Researcher: The target is ecotin, a serine protease inhibitor from Shewanella.

Target sequence: MNKSSTFYISIMTLLLSSNAMATSPVHHEALNSNAISTKVFTTQNYQSATETKMYPKPSEGMTQHIITLPKRENEQDYLLEVQIGKTQLVDCNQHRLMGKLEQLTVEGWGYPYYQVEKVIDGPSTMKMCIEPKQSKFVPLGEGIKVQYDSRLPKVFYLPQDVQIRYRLWKTHSDYLFTSE

Starting minibinder: MSVDDISSEGYSPGLDEYFARVQQLPPEERRKAVRNSVNGMKEVGFSRDEIISFFNKYMKLTDDDRAVIEEALQ

The predicted pose of the binder on its target:
Amino acid sequence: MNKSSTFYISIMTLLLSSNAMATSPVHHEALNSNAISTKVFTTQNYQSATETKMYPKPSEGMTQHIITLPKRENEQDYLLEVQIGKTQLVDCNQHRLMGKLEQLTVEGWGYPYYQVEKVIDGPSTMKMCIEPKQSKFVPLGEGIKVQYDSRLPKVFYLPQDVQIRYRLWKTHSDYLFTSE
Amino acid sequence: MSVDDISSEGYSPGLDEYFARVQQLPPEERRKAVRNSVNGMKEVGFSRDEIISFFNKYMKLTDDDRAVIEEALQ
């Protein structure tokens, strides 16, 4: 089986102040119990596990990030949001990152994974800033929201200074109908 | 579920705002901003067609813009 179909997800990095809320993230007590497992491997500390051994070892300068979701009832009611980015010391200007998020599959197996080969600084505004710089997570684009699925780990290959953050979304209400 | 399906309308206010400002820059500053964007997108692995599609989404390209983009794409 050849390299899988590649979905190029073009992300132009932008810091957006979005206050739109369709559903609330799961409360922090739920996030810590029966917890989502996360692991990060470099070339140096890579450890193969049964459930992840089909995914390749990260190359030099890259890190493998693995999110494992526990089995739960009504998984279809949840989304996993993942944002890729860097924590940077930034001033009052709008700061952006540039990078290409690719969704790939393991050759011969079909297991999906994500990759960003390179991240650079994108364009920023050039205001005169009076306030001290602050440490902020600068996201690479809008991130992704994927179906909660405990059967497959979510695997990301990222440059060494790039990290991810994540949260769960849950439906707020049941289905409603517009007509009888 | 589709990941980051951006319509042809491209309602990403931060990007829209940025490129609205780029379009108001003096010609030399505008050329530099466009060139820098092309070079950055190339560096991180975007293809020629992806880069052109991006600019068509966010700017009303002038002939000068197209010349700068093509020069930077080589």

Modeller: All structures and effects on binding here come from computational predictions of the interface, not from measurements.

Researcher: What does the binder mutation L15H do?

Modeller: Predicted binding is much weaker. The binder's Leu15, in helix 2, has no consistent contact with the target, yet with histidine the binder cannot be placed reliably. The contacts do not explain this loss.

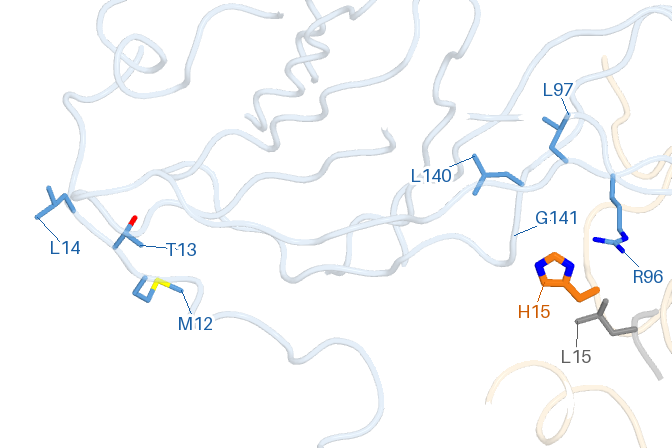
L15H near target Arg96, Leu97 and Leu140, with the old side chain gray, the new one orange and target residues blue. Each close-up shows one of several predicted models, with close polar atoms joined by dashes; the text goes by what most predictions agree on, which may be fewer bonds.

Researcher: Back on the starting design, what about F46V?

Modeller: It is computed to be strongly unfavorable. The binder's Phe46 lies in a loop against target Gly99 and Lys100, and with valine the docking becomes uncertain. Glycine leaves backbone accessible to a flat ring, which a short, branched valine probably cannot imitate.

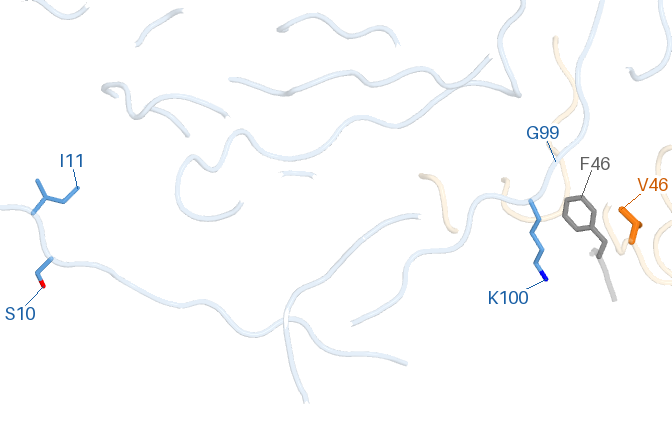
F46V beside target Gly99 and Lys100.

Researcher: How does V44T fare?

Modeller: It comes out far behind in the prediction. Val44, in binder helix 3, nestles against target Met98, Gly99 and Ile120, whereas the threonine variant has no dependable placement. Threonine is similar in shape but swaps a methyl for a hydroxyl, so the likely cost is burying a polar group in a greasy patch.

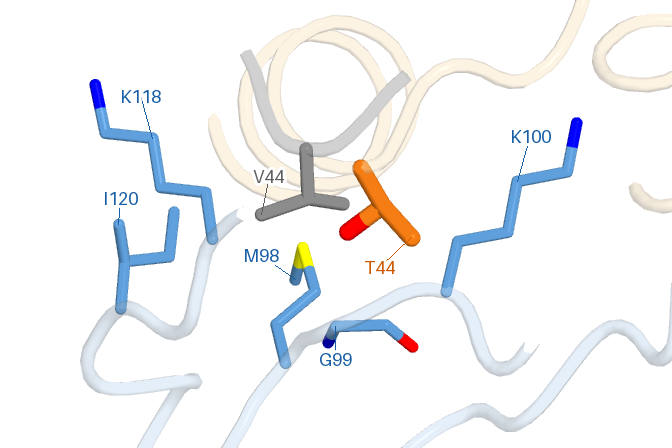
V44T among target Met98, Gly99 and Ile120.

Researcher: And Y18H, V44A and F46L together?

Modeller: The modelled interaction gets much weaker. The binder's Tyr18, in helix 2, originally rests on target Arg96 and Pro123, while its Val44 and Phe46 cover the area around target Gly99. All three side chains shrink, and no convincing complex emerges. Lost packing is plausible, but the blame cannot be assigned to one mutation.

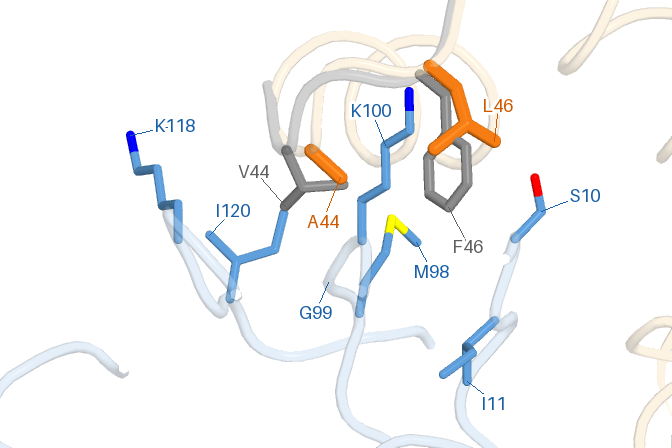
V44A and F46L near target Met98, Gly99, Lys100 and Ile120.

Researcher: What happens with F46W?

Modeller: It is expected to be a weaker binder. The phenylalanine's fit against target Gly99 and Lys100 gives way to an uncertain arrangement. Tryptophan is aromatic but bulkier, so, taken with valine, it suggests that this site depends on size and shape as well as hydrophobicity.

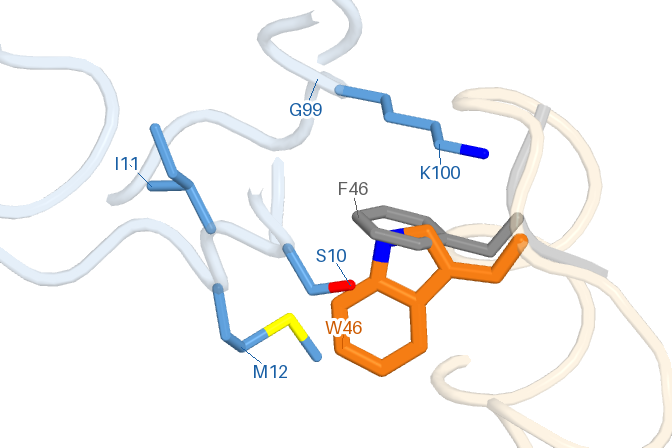
F46W beside target Gly99 and Lys100.

Researcher: What about L15V?

Modeller: Predicted binding is weaker, so the start remains the best design so far. Again the binder has no clear placement, although its Leu15 has no regular contact to lose. Valine suits helices less well than leucine and may unsettle helix 2.

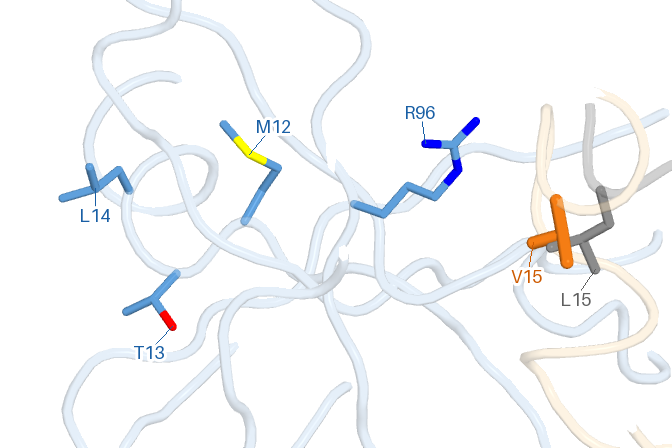
L15V near target Met12, Thr13 and Arg96.

Researcher: The next step pairs S8D with G14L. What follows?

Modeller: The pair comes out ahead in the prediction and gives the best design so far. Binder loop position 8 makes no consistent contact before or after. In helix 2, Gly14 only grazes target Arg96, whereas Leu14 lies against target Gln94, His95, Arg96 and Pro123.

The binder also shifts. Its Ser12 now hydrogen-bonds to target Arg96, its Leu15 meets target Arg96 and Pro123, and its Arg21 no longer sits near the like charge of Arg96. Added nonpolar surface and a firmer helix could explain the gain, though neither mutation is tested alone.

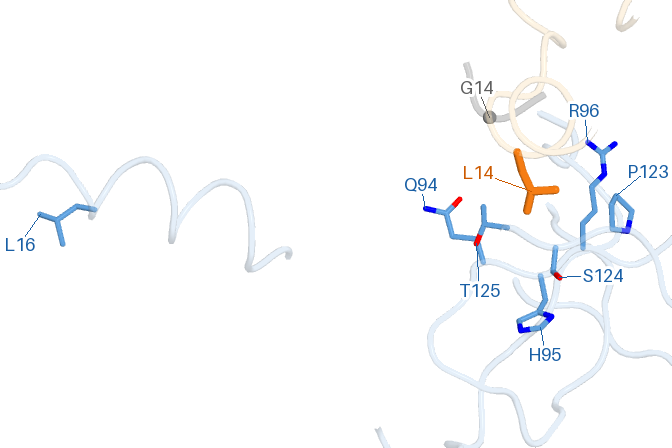
G14L with target Gln94, His95, Arg96 and Pro123.

Researcher: Carrying both forward, what do G40I, E43K and F46M do?

Modeller: Together they are computed to be highly unfavorable. Beforehand, in binder helix 3, Gly40 brushes target Met98 and Ile120, and Glu43 forms a salt bridge with target Lys118. Afterward the docking is unresolved. Crowding, charge reversal or losing the ring against target Gly99 and Lys100 could each contribute.

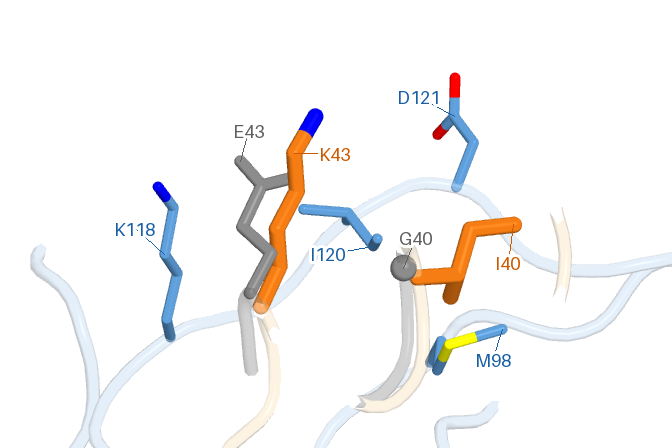
G40I and E43K near target Met98, Lys118 and Ile120.

Researcher: How about S12Y?

Modeller: The modelled interaction gets weaker. The binder's Ser12 gives up its hydrogen bond to target Arg96, and tyrosine merely skims target Gln94. The binder moves, with its Leu14 leaving target Pro123 for Ser124 and Thr125. A small hydroxyl side chain seems to fit here better than a large ring.

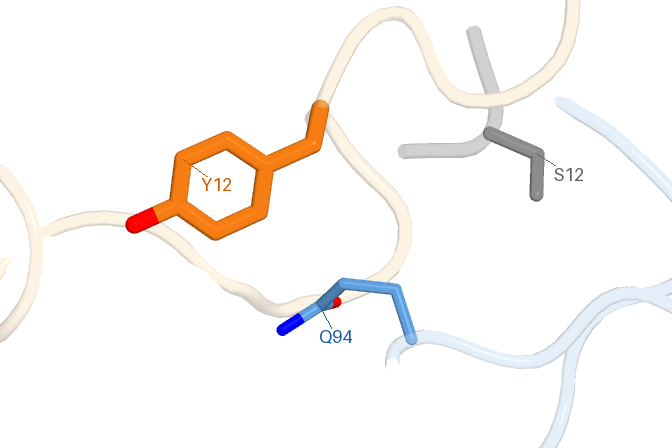
S12Y beside target Gln94.

Researcher: What comes of combining Y18N, G40S and F46L?

Modeller: This variant is expected to be a much weaker binder. It removes the binder's rings from target Pro123 and from Gly99 and Lys100, and adds a polar group near target Met98 and Ile120. No trustworthy arrangement remains. Poorer nonpolar packing may be responsible, but the three effects cannot be separated.

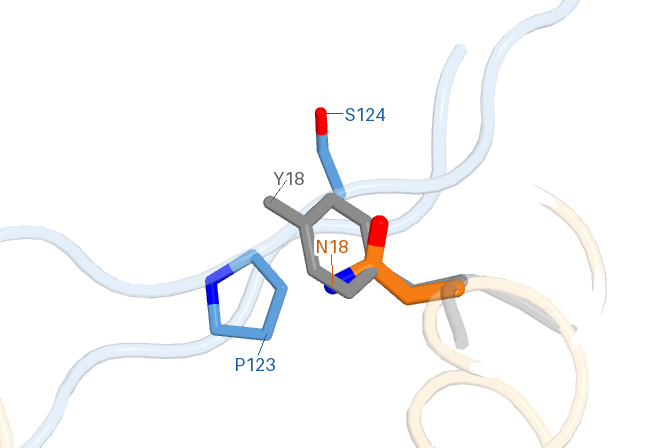
Y18N near target Pro123 and Ser124.

Researcher: And E43K by itself?

Modeller: It falls far behind in the prediction. The binder's Glu43 leans on target Lys118 and Ile120 and pairs with the lysine's charge, while the Lys43 variant finds no settled position. Trading that attraction for repulsion is the likely cause. This mutation alone could account for the setback in its earlier trio, though that does not clear the other two.

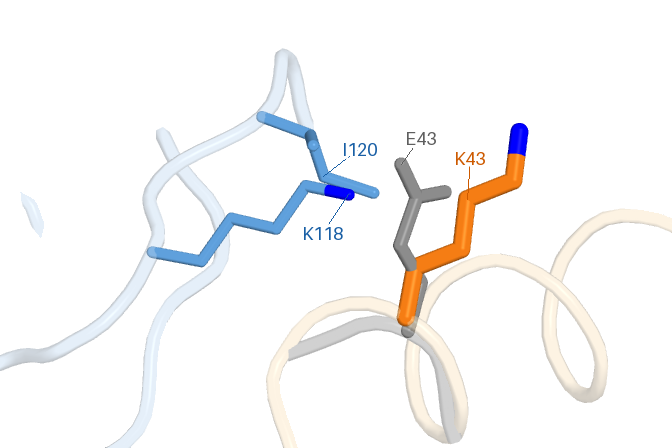
E43K beside target Lys118 and Ile120.

Researcher: What does G40P do?

Modeller: Predicted binding is far weaker. The binder's Gly40 makes only glancing contact with target Met98 and Ile120, and with proline the complex is poorly defined. Proline lacks the backbone amide hydrogen that a helix uses, so it may distort helix 3. There may also be little room for a side chain.

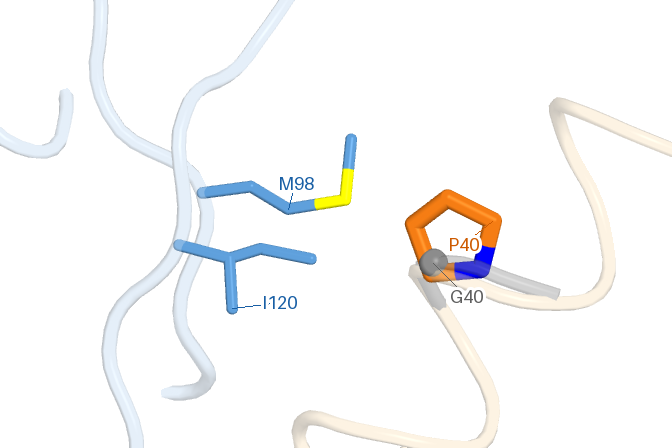
G40P near target Met98 and Ile120.

Researcher: What about Y18H with F46E?

Modeller: The pair is computed to be very unfavorable. The binder's Tyr18 covers target Pro123 and its Phe46 covers target Gly99 and Lys100, but the variant cannot be docked with confidence. Glutamate might in principle pair with that lysine, yet it probably cannot replace a ring's packing. The histidine's share is unknown.

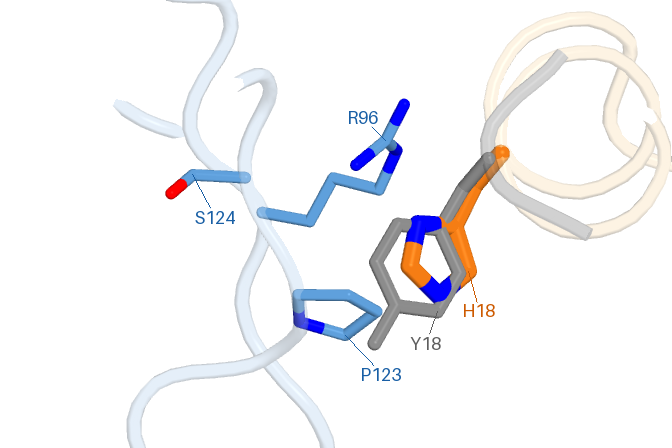
Y18H near target Arg96, Pro123 and Ser124.

Researcher: How does S37Q fare?

Modeller: Predicted binding is stronger, and it joins S8D and G14L in the best design so far. Ser37, in binder helix 3, has no regular target partner, while the longer glutamine just reaches target Met98 and Pro123. It may fill a gap or support the helix, since such light contact offers only a partial explanation.

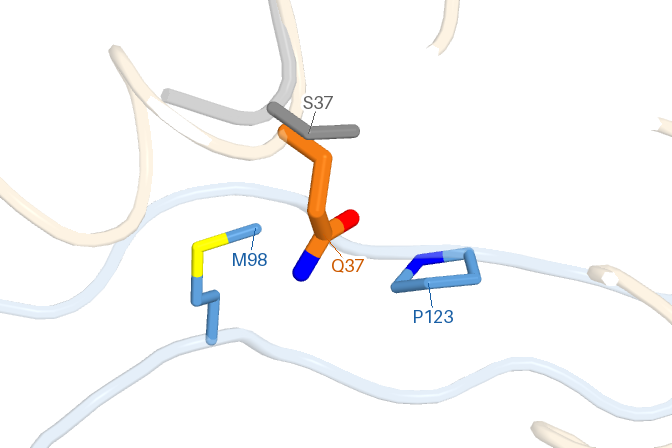
S37Q near target Met98 and Pro123.

Researcher: On that background, what does I6L do?

Modeller: The modelled interaction is essentially unchanged, so isoleucine stays. Ile6, in binder helix 1, rests against target Lys145, and leucine keeps no consistent contact. That contact appears to contribute little.

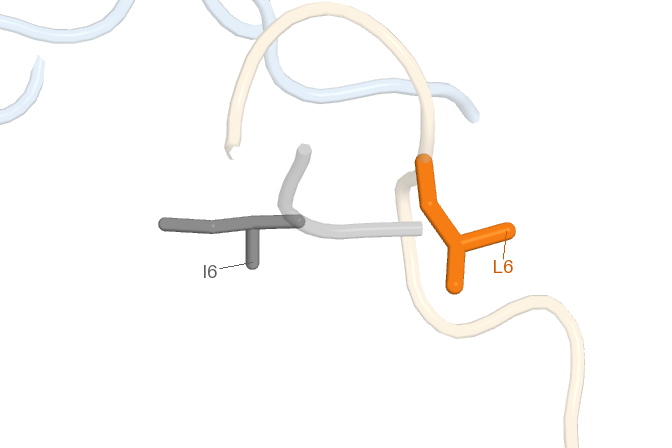
I6L on the binder, with no target residue close enough to be drawn.

Researcher: What happens with P13R, L15W and G45Y?

Modeller: They come out ahead in the prediction, and all three are kept. Binder position 13 has no stable target contact as either residue. Where the binder's Leu15 meets target Arg96 and Pro123, Trp15 spreads over Met98, Gly122 and Pro123. In the binder's loop, Gly45 hardly reaches target Lys100, whereas Tyr45 makes a backbone hydrogen bond to it and lies along target Glu117 and Lys118.

The binder repositions, bringing its Tyr11 onto target Arg96, Pro123 and Gly141. Its Ser12 loses the hydrogen bond to Arg96, and its Leu14 leaves target Gln94 and His95. Broader aromatic packing plausibly outweighs those losses, but no single mutation can be credited.

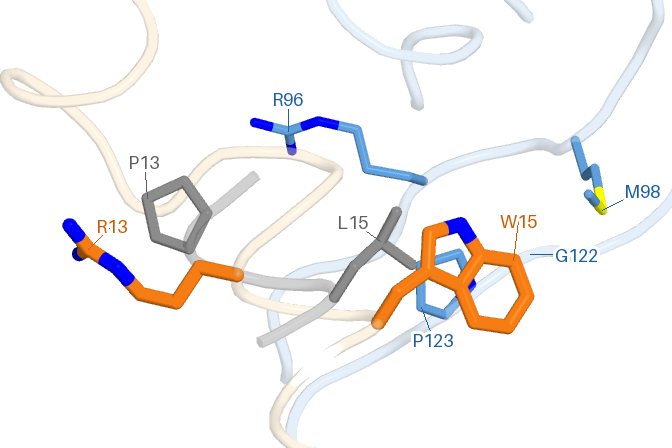
L15W and P13R with target Arg96, Met98, Gly122 and Pro123.

Researcher: Which design is best overall?

Modeller: The one carrying S8D, P13R, G14L, L15W, S37Q and G45Y. It is expected to be a much stronger binder than the start, and its interface is predicted with confidence.

Final sequence: MSVDDISDEGYSRLWDEYFARVQQLPPEERRKAVRNQVNGMKEVYFSRDEIISFFNKYMKLTDDDRAVIEEALQ

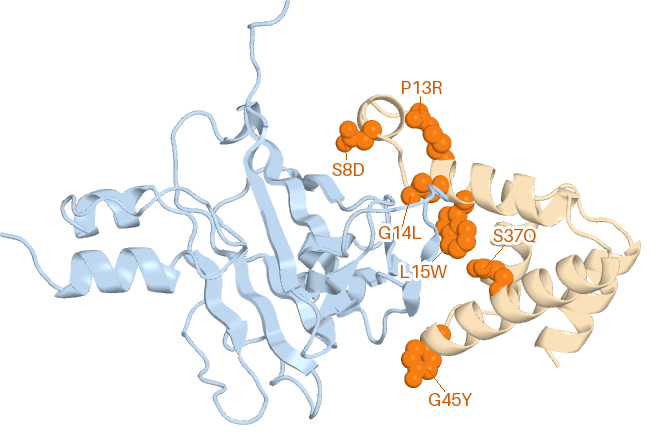
The whole final complex, with the target pale blue, the binder pale orange and side chains that differ from the start as orange spheres.

Researcher: So what does this target want from a binder?

Modeller: The predictions favor nonpolar cover over neighboring patches. Around target Arg96, Met98 and Pro123, they favor large side chains, supplied by the binder's Tyr11, Leu14 and Trp15, with its Met41 and Phe54 also against Met98. Around target Gly99, Lys100 and Ile120, they favor a nonpolar valine at binder position 44 and a phenylalanine-sized ring at 46, with Tyr45 alongside. Glutamine is preferred to serine at 37. Acidic residues complete the interface, pairing binder Glu43 with target Lys118 and binder Glu50 with target Lys100.

On the binder, the predictions argue against a positive charge at 43, a hydroxyl at 44, valine or tryptophan at 46, proline at 40, histidine or valine at 15, and tyrosine at 12. They also favor keeping Tyr18, with less certainty, because it is only ever changed alongside other residues.